# Designing a minibinder for a LytR/CpsA/Psr C-terminal domain

The site posed a mixed chemical problem: a binder had to cover exposed leucines and meet backbone polar groups, all among arginines and scattered acidic residues. The target was a LytR/CpsA/Psr regulator C-terminal domain-containing protein from unclassified Gemmatimonadota, possibly just one domain of it. All structures were computed, and every verdict on binding is a prediction from the modelled interface, not a measurement.

Target: MPGEGRDGGPRVTVEVLNASGKPGLAKIATRLLRRAGIDVLTFRNAPDSVGALDSTRILVRRGGSPVGERIRKALGTGRVAVEPDARRLLDASVLLGADFAPPRLEFHP

Starting 69-residue minibinder: QQQQQQRASAYEEQYEDNLRNILELVEEYQDVRNQGPSEEREEELADLMQELADQIENFMWIKEREAAA

A model of the two together, with the target as the first chain:
């Protein structure tokens, strides 16, 4: 497979926002994404107006679905939606939901 | 010499946003501190300080990552 670099393509820049209702997940997700060669430039808690999400959302701001799928593979979960935002220079926003918790723990009510 | 130009715009924007976020955290820390001492506020202040440390580390990381391109 000549031509594949460490990135497998151009660097993808993202922000990670923790909307899971659980503390500390944005930092963990950032480590996972950076190990996969994705440049997480911002990680913080999501604004309270977002509320708690059950499912992680990957909102592609620039590029397209392939950018989102690369992020989803690195993160291990999430649904990709292409939602361009001309005011943003980064490629995607990752909104972490409860499904990013440790795998296969418990069924919750 | 030219490989950084496009990435510099995204990195520059987020560098400024991260600095703004750090300053907001400092203000929040001062707000909580100004409400007077309490055991609950001490825990809240410790959490804010940990978040500040994390964000400062990330602020430095952005600069190192940009330079490594």
């Amino acid at each position: 497979m000549p031509g594949e670099g460490r990135d497998g393509g151009p660097r993808v820049t993202v922000e990670v926002l923790n909307a899971s209702g659980k503390p500390g997940l944005a930092k963990i997700a950032t480590r996972l994404l950076r190990r996969a060669g994705i440049d997480v430039l911002t990680f913080r808690n999501a604004p309270d107006s977002v509320g708690a999400l059950d499912s992680t959302r990957i909102l592609v701001r620039r590029g397209g679905s392939p950018v989102g799928e690369r992020i989803r593979k690195a993160l291990g979960t999430g649904r990709v939606a292409v939602e361009p935002d001309a005011r943003r220079l980064l490629d995607a926003s990752v909104l972490l939901g409860a499904d990013f918790a440790p795998p296969r723990l418990e069924f919750h009510p | 010499q030219q490989q950084q130009q496009q990435r510099a715009s995204a990195y520059e924007e987020q560098y400024e946003d991260n600095l703004r976020n750090i300053l907001e955290l400092v203000e929040e820390y001062q707000d909580v501190r100004n409400q007077g001492p309490s055991e609950e506020r001490e825990e809240e202040l410790a959490d804010l300080m940990q978040e500040l440390a994390d964000q400062i580390e990330n602020f430095m990381w952005i600069k190192e990552r940009e330079a490594a391109a």

Each step altered the template, meaning the best design so far. Swaps always refer to binder residues.

## Step 1. Ala8→Arg

With Ala8→Arg, in the loop before helix 1, the binder was more likely to bind, by the model. Neither side chain held a steady contact with the target, so the contacts did not explain the gain. Arg8 entered the template.

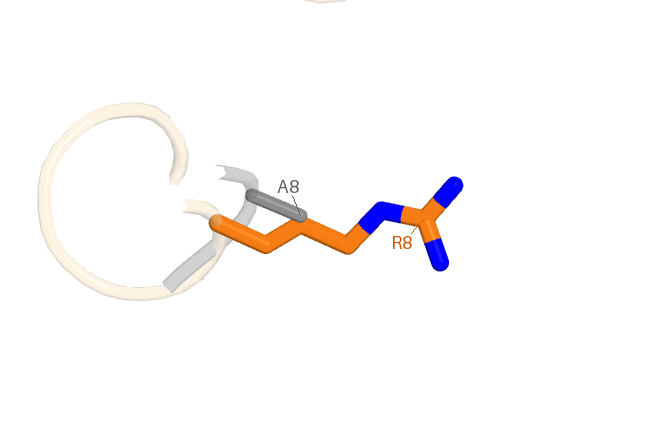
Ala8→Arg, with no target residue near enough to draw; close-ups show the old side chain in gray, the new in orange and target residues in blue. Only one of the repeated predictions is pictured each time, with dashes for its possible hydrogen bonds; the text counts only contacts that most of the models share.

## Step 2. Trp61→Arg

Trp61→Arg, in helix 2, made predicted binding far less likely. The tryptophan had rested against the target's Arg34 and Asp39, whereas the variant had no reliable pose. Replacing a broad ring with a positive charge beside Arg34 probably cost packing and added repulsion. Trp61 stayed.

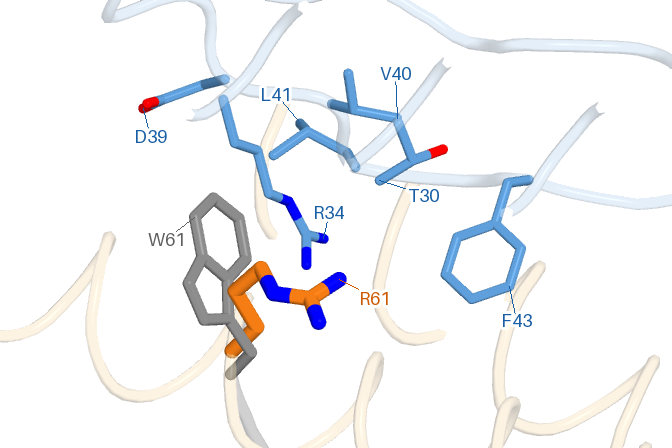
Trp61→Arg, laid onto the earlier pose, near target Arg34, Asp39 and Leu41.

## Step 3. Arg65→Lys

The model rated Arg65→Lys, in helix 2, far less likely to bind. Arginine had formed a salt bridge with target Asp39 and lain against both it and Arg11. Lysine kept only the unfavorable closeness to Arg11's like charge. Charge alone seemed insufficient without arginine's flat, hydrogen-bonding guanidinium group, and the swap was dropped.

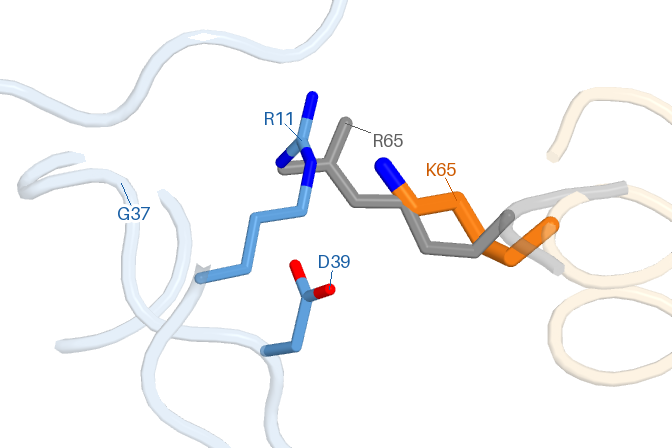
Arg65→Lys beside target Arg11 and Asp39.

## Step 4. Asp31→Ala and Trp61→Arg

Combining Asp31→Ala in helix 1 with Trp61→Arg left the binder far less likely to bind, by the model. Asp31 had made no lasting target contact, and again no dependable pose emerged. Arg61 alone had done as much in step 2, so this revealed little about Ala31. Neither swap was kept.

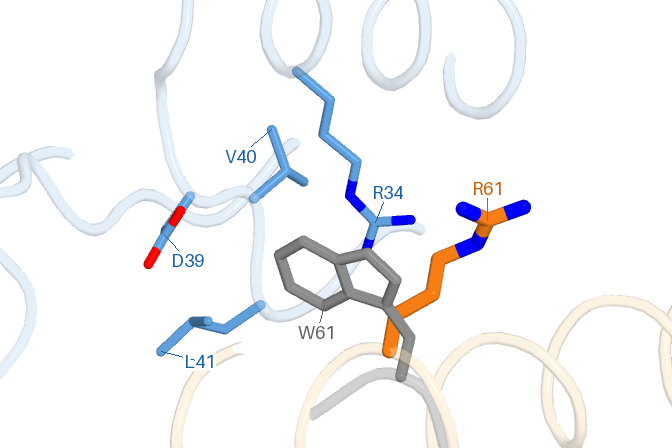
Trp61→Arg, laid onto the earlier pose, with target Arg34, Asp39, Val40 and Leu41.

## Step 5. Asn18→Tyr and Arg65→Ile

After Asn18→Tyr in helix 1 and Arg65→Ile, binding was less likely in the model. Asn18 had hydrogen-bonded to target Thr42 and the Leu41 backbone. The binder now sat differently, with Tyr18 against Leu41 and hydrogen-bonded to Asp39, while Ile65 found no steady partner. Losing the salt bridge to Asp39 plausibly hurt, though the swaps could not be separated. The template stood.

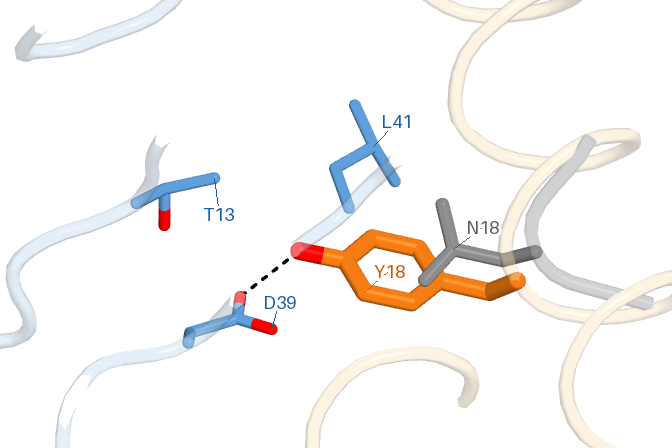
Asn18→Tyr, with the old binder laid onto the new pose, near target Thr13, Asp39 and Leu41.

## Step 6. Gln14→Ala and Asn21→Thr

Gln14→Ala and Asn21→Thr, both in helix 1, gave a design the model found more likely to bind. Ala14 still touched target Leu41 but gave up glutamine's contact with Leu90 and hydrogen bond to Thr42. Thr21 leaned on target Arg44, to which asparagine had hydrogen-bonded.

The binder's Asn18 also lost its hydrogen bonds, while its Glu13 gained a salt bridge to target Arg88. The helix may have settled more favorably against that loop, but neither swap could be credited alone. Both joined the template.

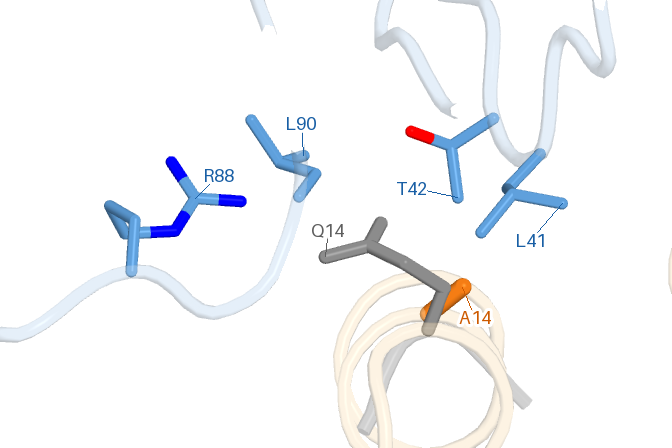
Gln14→Ala among target Leu41, Thr42, Arg88 and Leu90.

## Step 7. Ala14→Ile and Asp17→His

Predicted binding became far less likely with Ala14→Ile and Asp17→His in helix 1. Isoleucine reached beyond target Leu41 to Thr42 and Leu90. Histidine only grazed Thr42 and Arg44, whereas Asp17 had formed a salt bridge with Arg88, despite lying near the target's acidic Glu15.

The binder's Glu13 lost its own bridge to Arg88, although Asn18 regained its hydrogen bonds. Added bulk, lost charge or both may have unseated the helix from the loop. The pair was discarded.

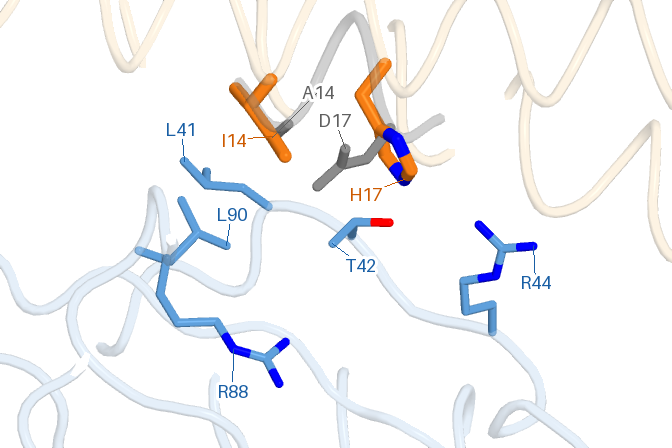
Ala14→Ile and Asp17→His near target Leu41, Thr42, Arg44, Arg88 and Leu90.

## Step 8. Glu13→Arg

Glu13→Arg, in helix 1, was far less likely to bind, by the model. Glutamate had paired with target Arg88 and hydrogen-bonded to the backbone of Leu89 and Leu90. Arginine merely brushed Arg87 and Leu89. A carboxylate can accept hydrogen bonds from backbone NH groups and complement a basic loop, and arginine's side chain does neither, which probably explained the loss. Glu13 remained.

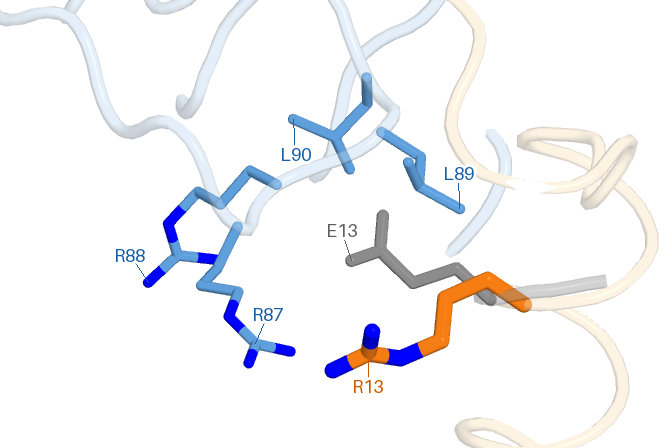
Glu13→Arg beside target Arg87, Arg88, Leu89 and Leu90.

## Step 9. Gln55→Asn

For Gln55→Asn, in helix 2, the model judged binding far less likely. Glutamine had hydrogen-bonded to the backbone of Phe43, in a target strand. Asparagine carries the same amide on a chain one carbon shorter, and apparently could not reach. The template kept Gln55.

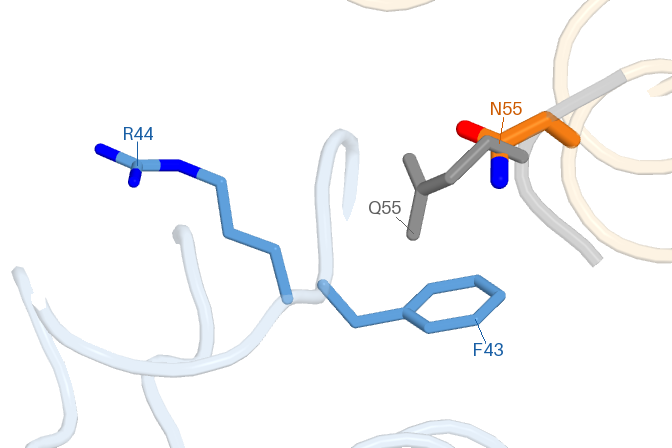
Gln55→Asn next to target Phe43 and Arg44.

## Step 10. Trp61→Tyr

Trp61→Tyr made the binder more likely to bind, by the model. Tryptophan had by now covered target Arg34, Asp39, Val40 and Leu41, and tyrosine retained just Arg34 and Leu41. Other contacts went too, including the hydrogen bond from binder Tyr11 to target Asp39. The smaller ring may have fitted better, but the contacts offered no clear reason. Tyr61 was carried forward.

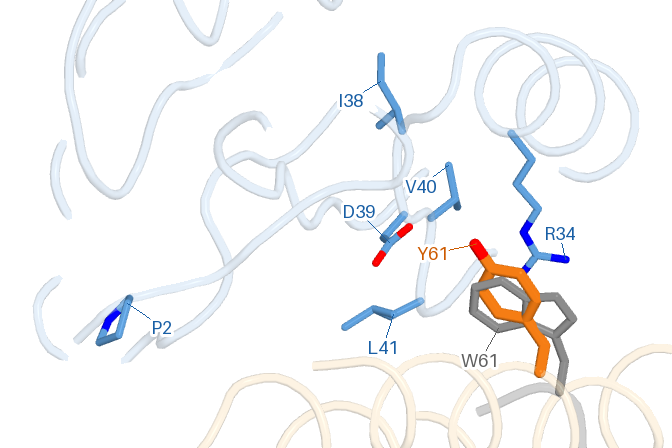
Trp61→Tyr with target Arg34, Asp39, Val40 and Leu41.

## Step 11. Tyr61→Arg

With Tyr61→Arg, modelled binding was far less likely. The ring's contacts with target Arg34 and Leu41 gave way to an uncertain pose. As in step 2, the position appeared to favor an aromatic face over a cation. Tyr61 was retained.

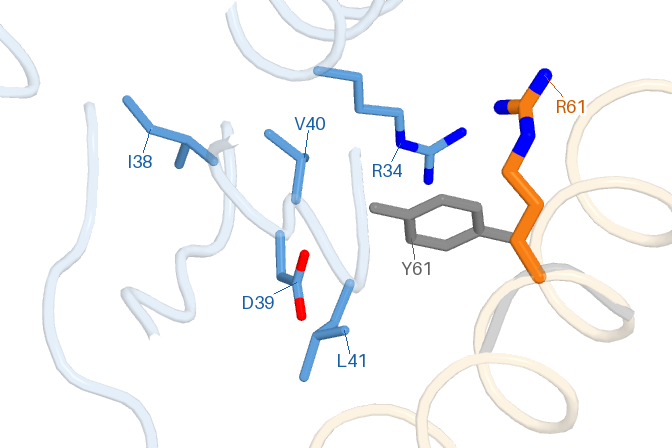
Tyr61→Arg, laid onto the earlier pose, near target Arg34, Asp39 and Leu41.

## Step 12. Glu13→Arg and Arg41→Thr

The model scored Glu13→Arg together with Arg41→Thr, in helix 2, as far less likely to bind. Binder position 41 had no steady target contact in either form. Arg13 lay along target Arg88 and Leu89 and hydrogen-bonded to the Arg87 backbone, but glutamate's bonds were gone, as was the bridge from binder Asp17 to Arg88. Step 8 pointed to the charge reversal as the probable cause. Both swaps were set aside.

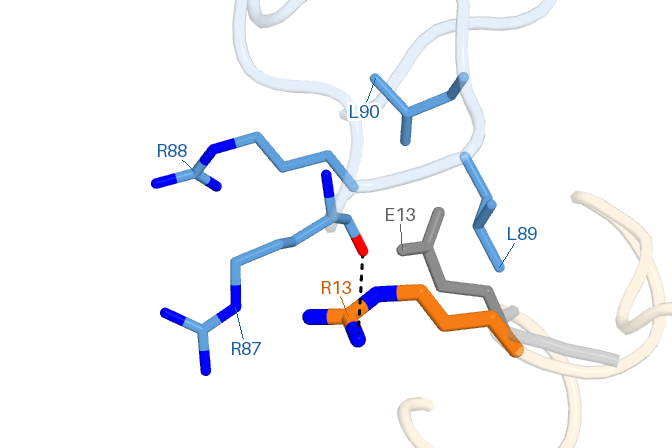
Glu13→Arg against the target loop from Arg87 to Leu90.

## Step 13. Gln55→Asn

On the Tyr61 template, Gln55→Asn was far less likely to bind, by the model. The hydrogen bond to the target's Phe43 backbone vanished again, and binder Thr21 and Tyr61 slipped off target Arg44 and Leu41, respectively. The repeat supported a need for glutamine's reach, and Gln55 stayed.

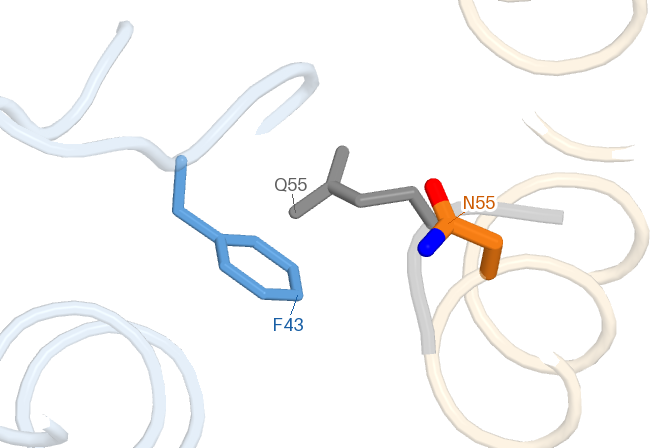
Gln55→Asn beside target Phe43.

## Step 14. Glu13→Arg

Tried alone on this template, Glu13→Arg made predicted binding less likely. Arginine kept only a glancing contact with target Leu89, and binder Asp17 again lost Arg88. The penalty was milder than in steps 8 and 12, but also suggested that this loop preferred an acid. The template was unchanged.

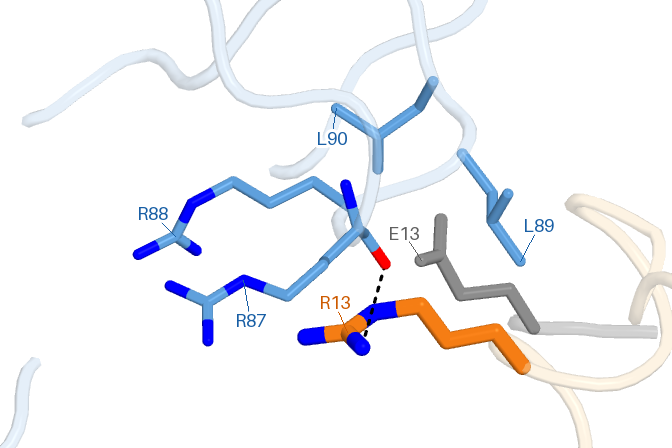
Glu13→Arg near target Arg87, Arg88, Leu89 and Leu90.

## Step 15. Glu51→Gln and Tyr61→Arg

A binder carrying Glu51→Gln and Tyr61→Arg, both in helix 2, was far less likely to bind in the model. Position 51 held no stable contact before or after. Arg61 did take up a pose this time, pressed against the like charge of target Arg34 and without tyrosine's contact with Leu41. New contacts elsewhere did not compensate. Step 11 implicated Arg61, and neither swap was adopted.

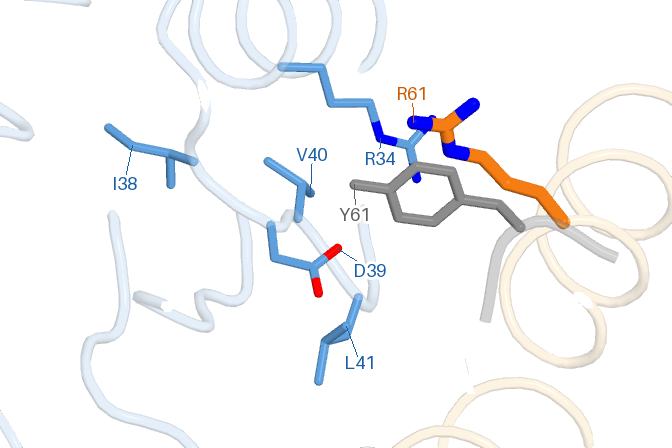
Tyr61→Arg with target Arg34, Asp39 and Leu41.

## Step 16. Arg7→Met

Arg7→Met, in the loop before helix 1, left the binder about as likely to bind, by the model. Neither residue engaged the target steadily, which fitted the lack of effect. The template kept Arg7.

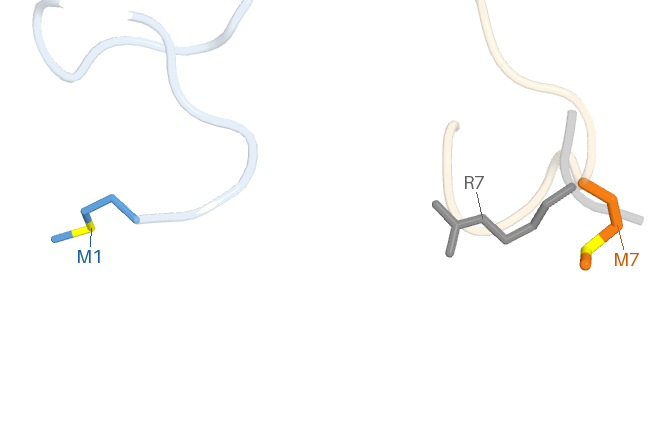
Arg7→Met near target Met1.

## The final design

The best design came from step 10 and carried Ala8→Arg, Gln14→Ala, Asn21→Thr and Trp61→Tyr. By the model, it was far more likely to bind than the starting design, and its interface was predicted with confidence. In this complex, binder Arg8 rested on target Leu89.

Final sequence: QQQQQQRRSAYEEAYEDNLRTILELVEEYQDVRNQGPSEEREEELADLMQELADQIENFMYIKEREAAA

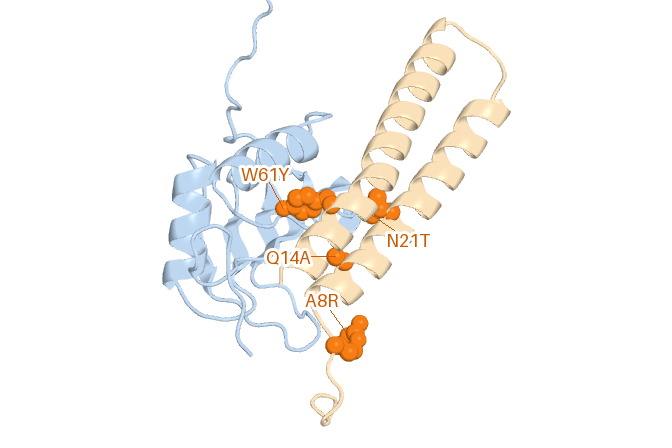
The final complex, with the target in pale blue, the binder in pale orange and side chains that differ from the start as orange spheres.

## What this target wants

On helix 1, the predictions favored acids facing the target's Arg88: Glu13, which also bonded to the loop backbone, and Asp17, which was only replaced alongside another swap. Small Ala14 against target Leu41 and Thr21 against Arg44 were favored as a pair.

On helix 2, they favored glutamine at 55 to reach the Phe43 backbone, an aromatic ring at 61 over Arg34 and Leu41, preferably tyrosine, and arginine at 65 to pair with Asp39. Binder Asp54 and Asn58 bonded to the target's Lys27 and to its Arg34 and Leu41 backbone, respectively, but were never varied.

The predictions argued against arginine at binder positions 13 and 61, against Ile14 combined with His17, and against seemingly conservative swaps to asparagine at 55 or lysine at 65.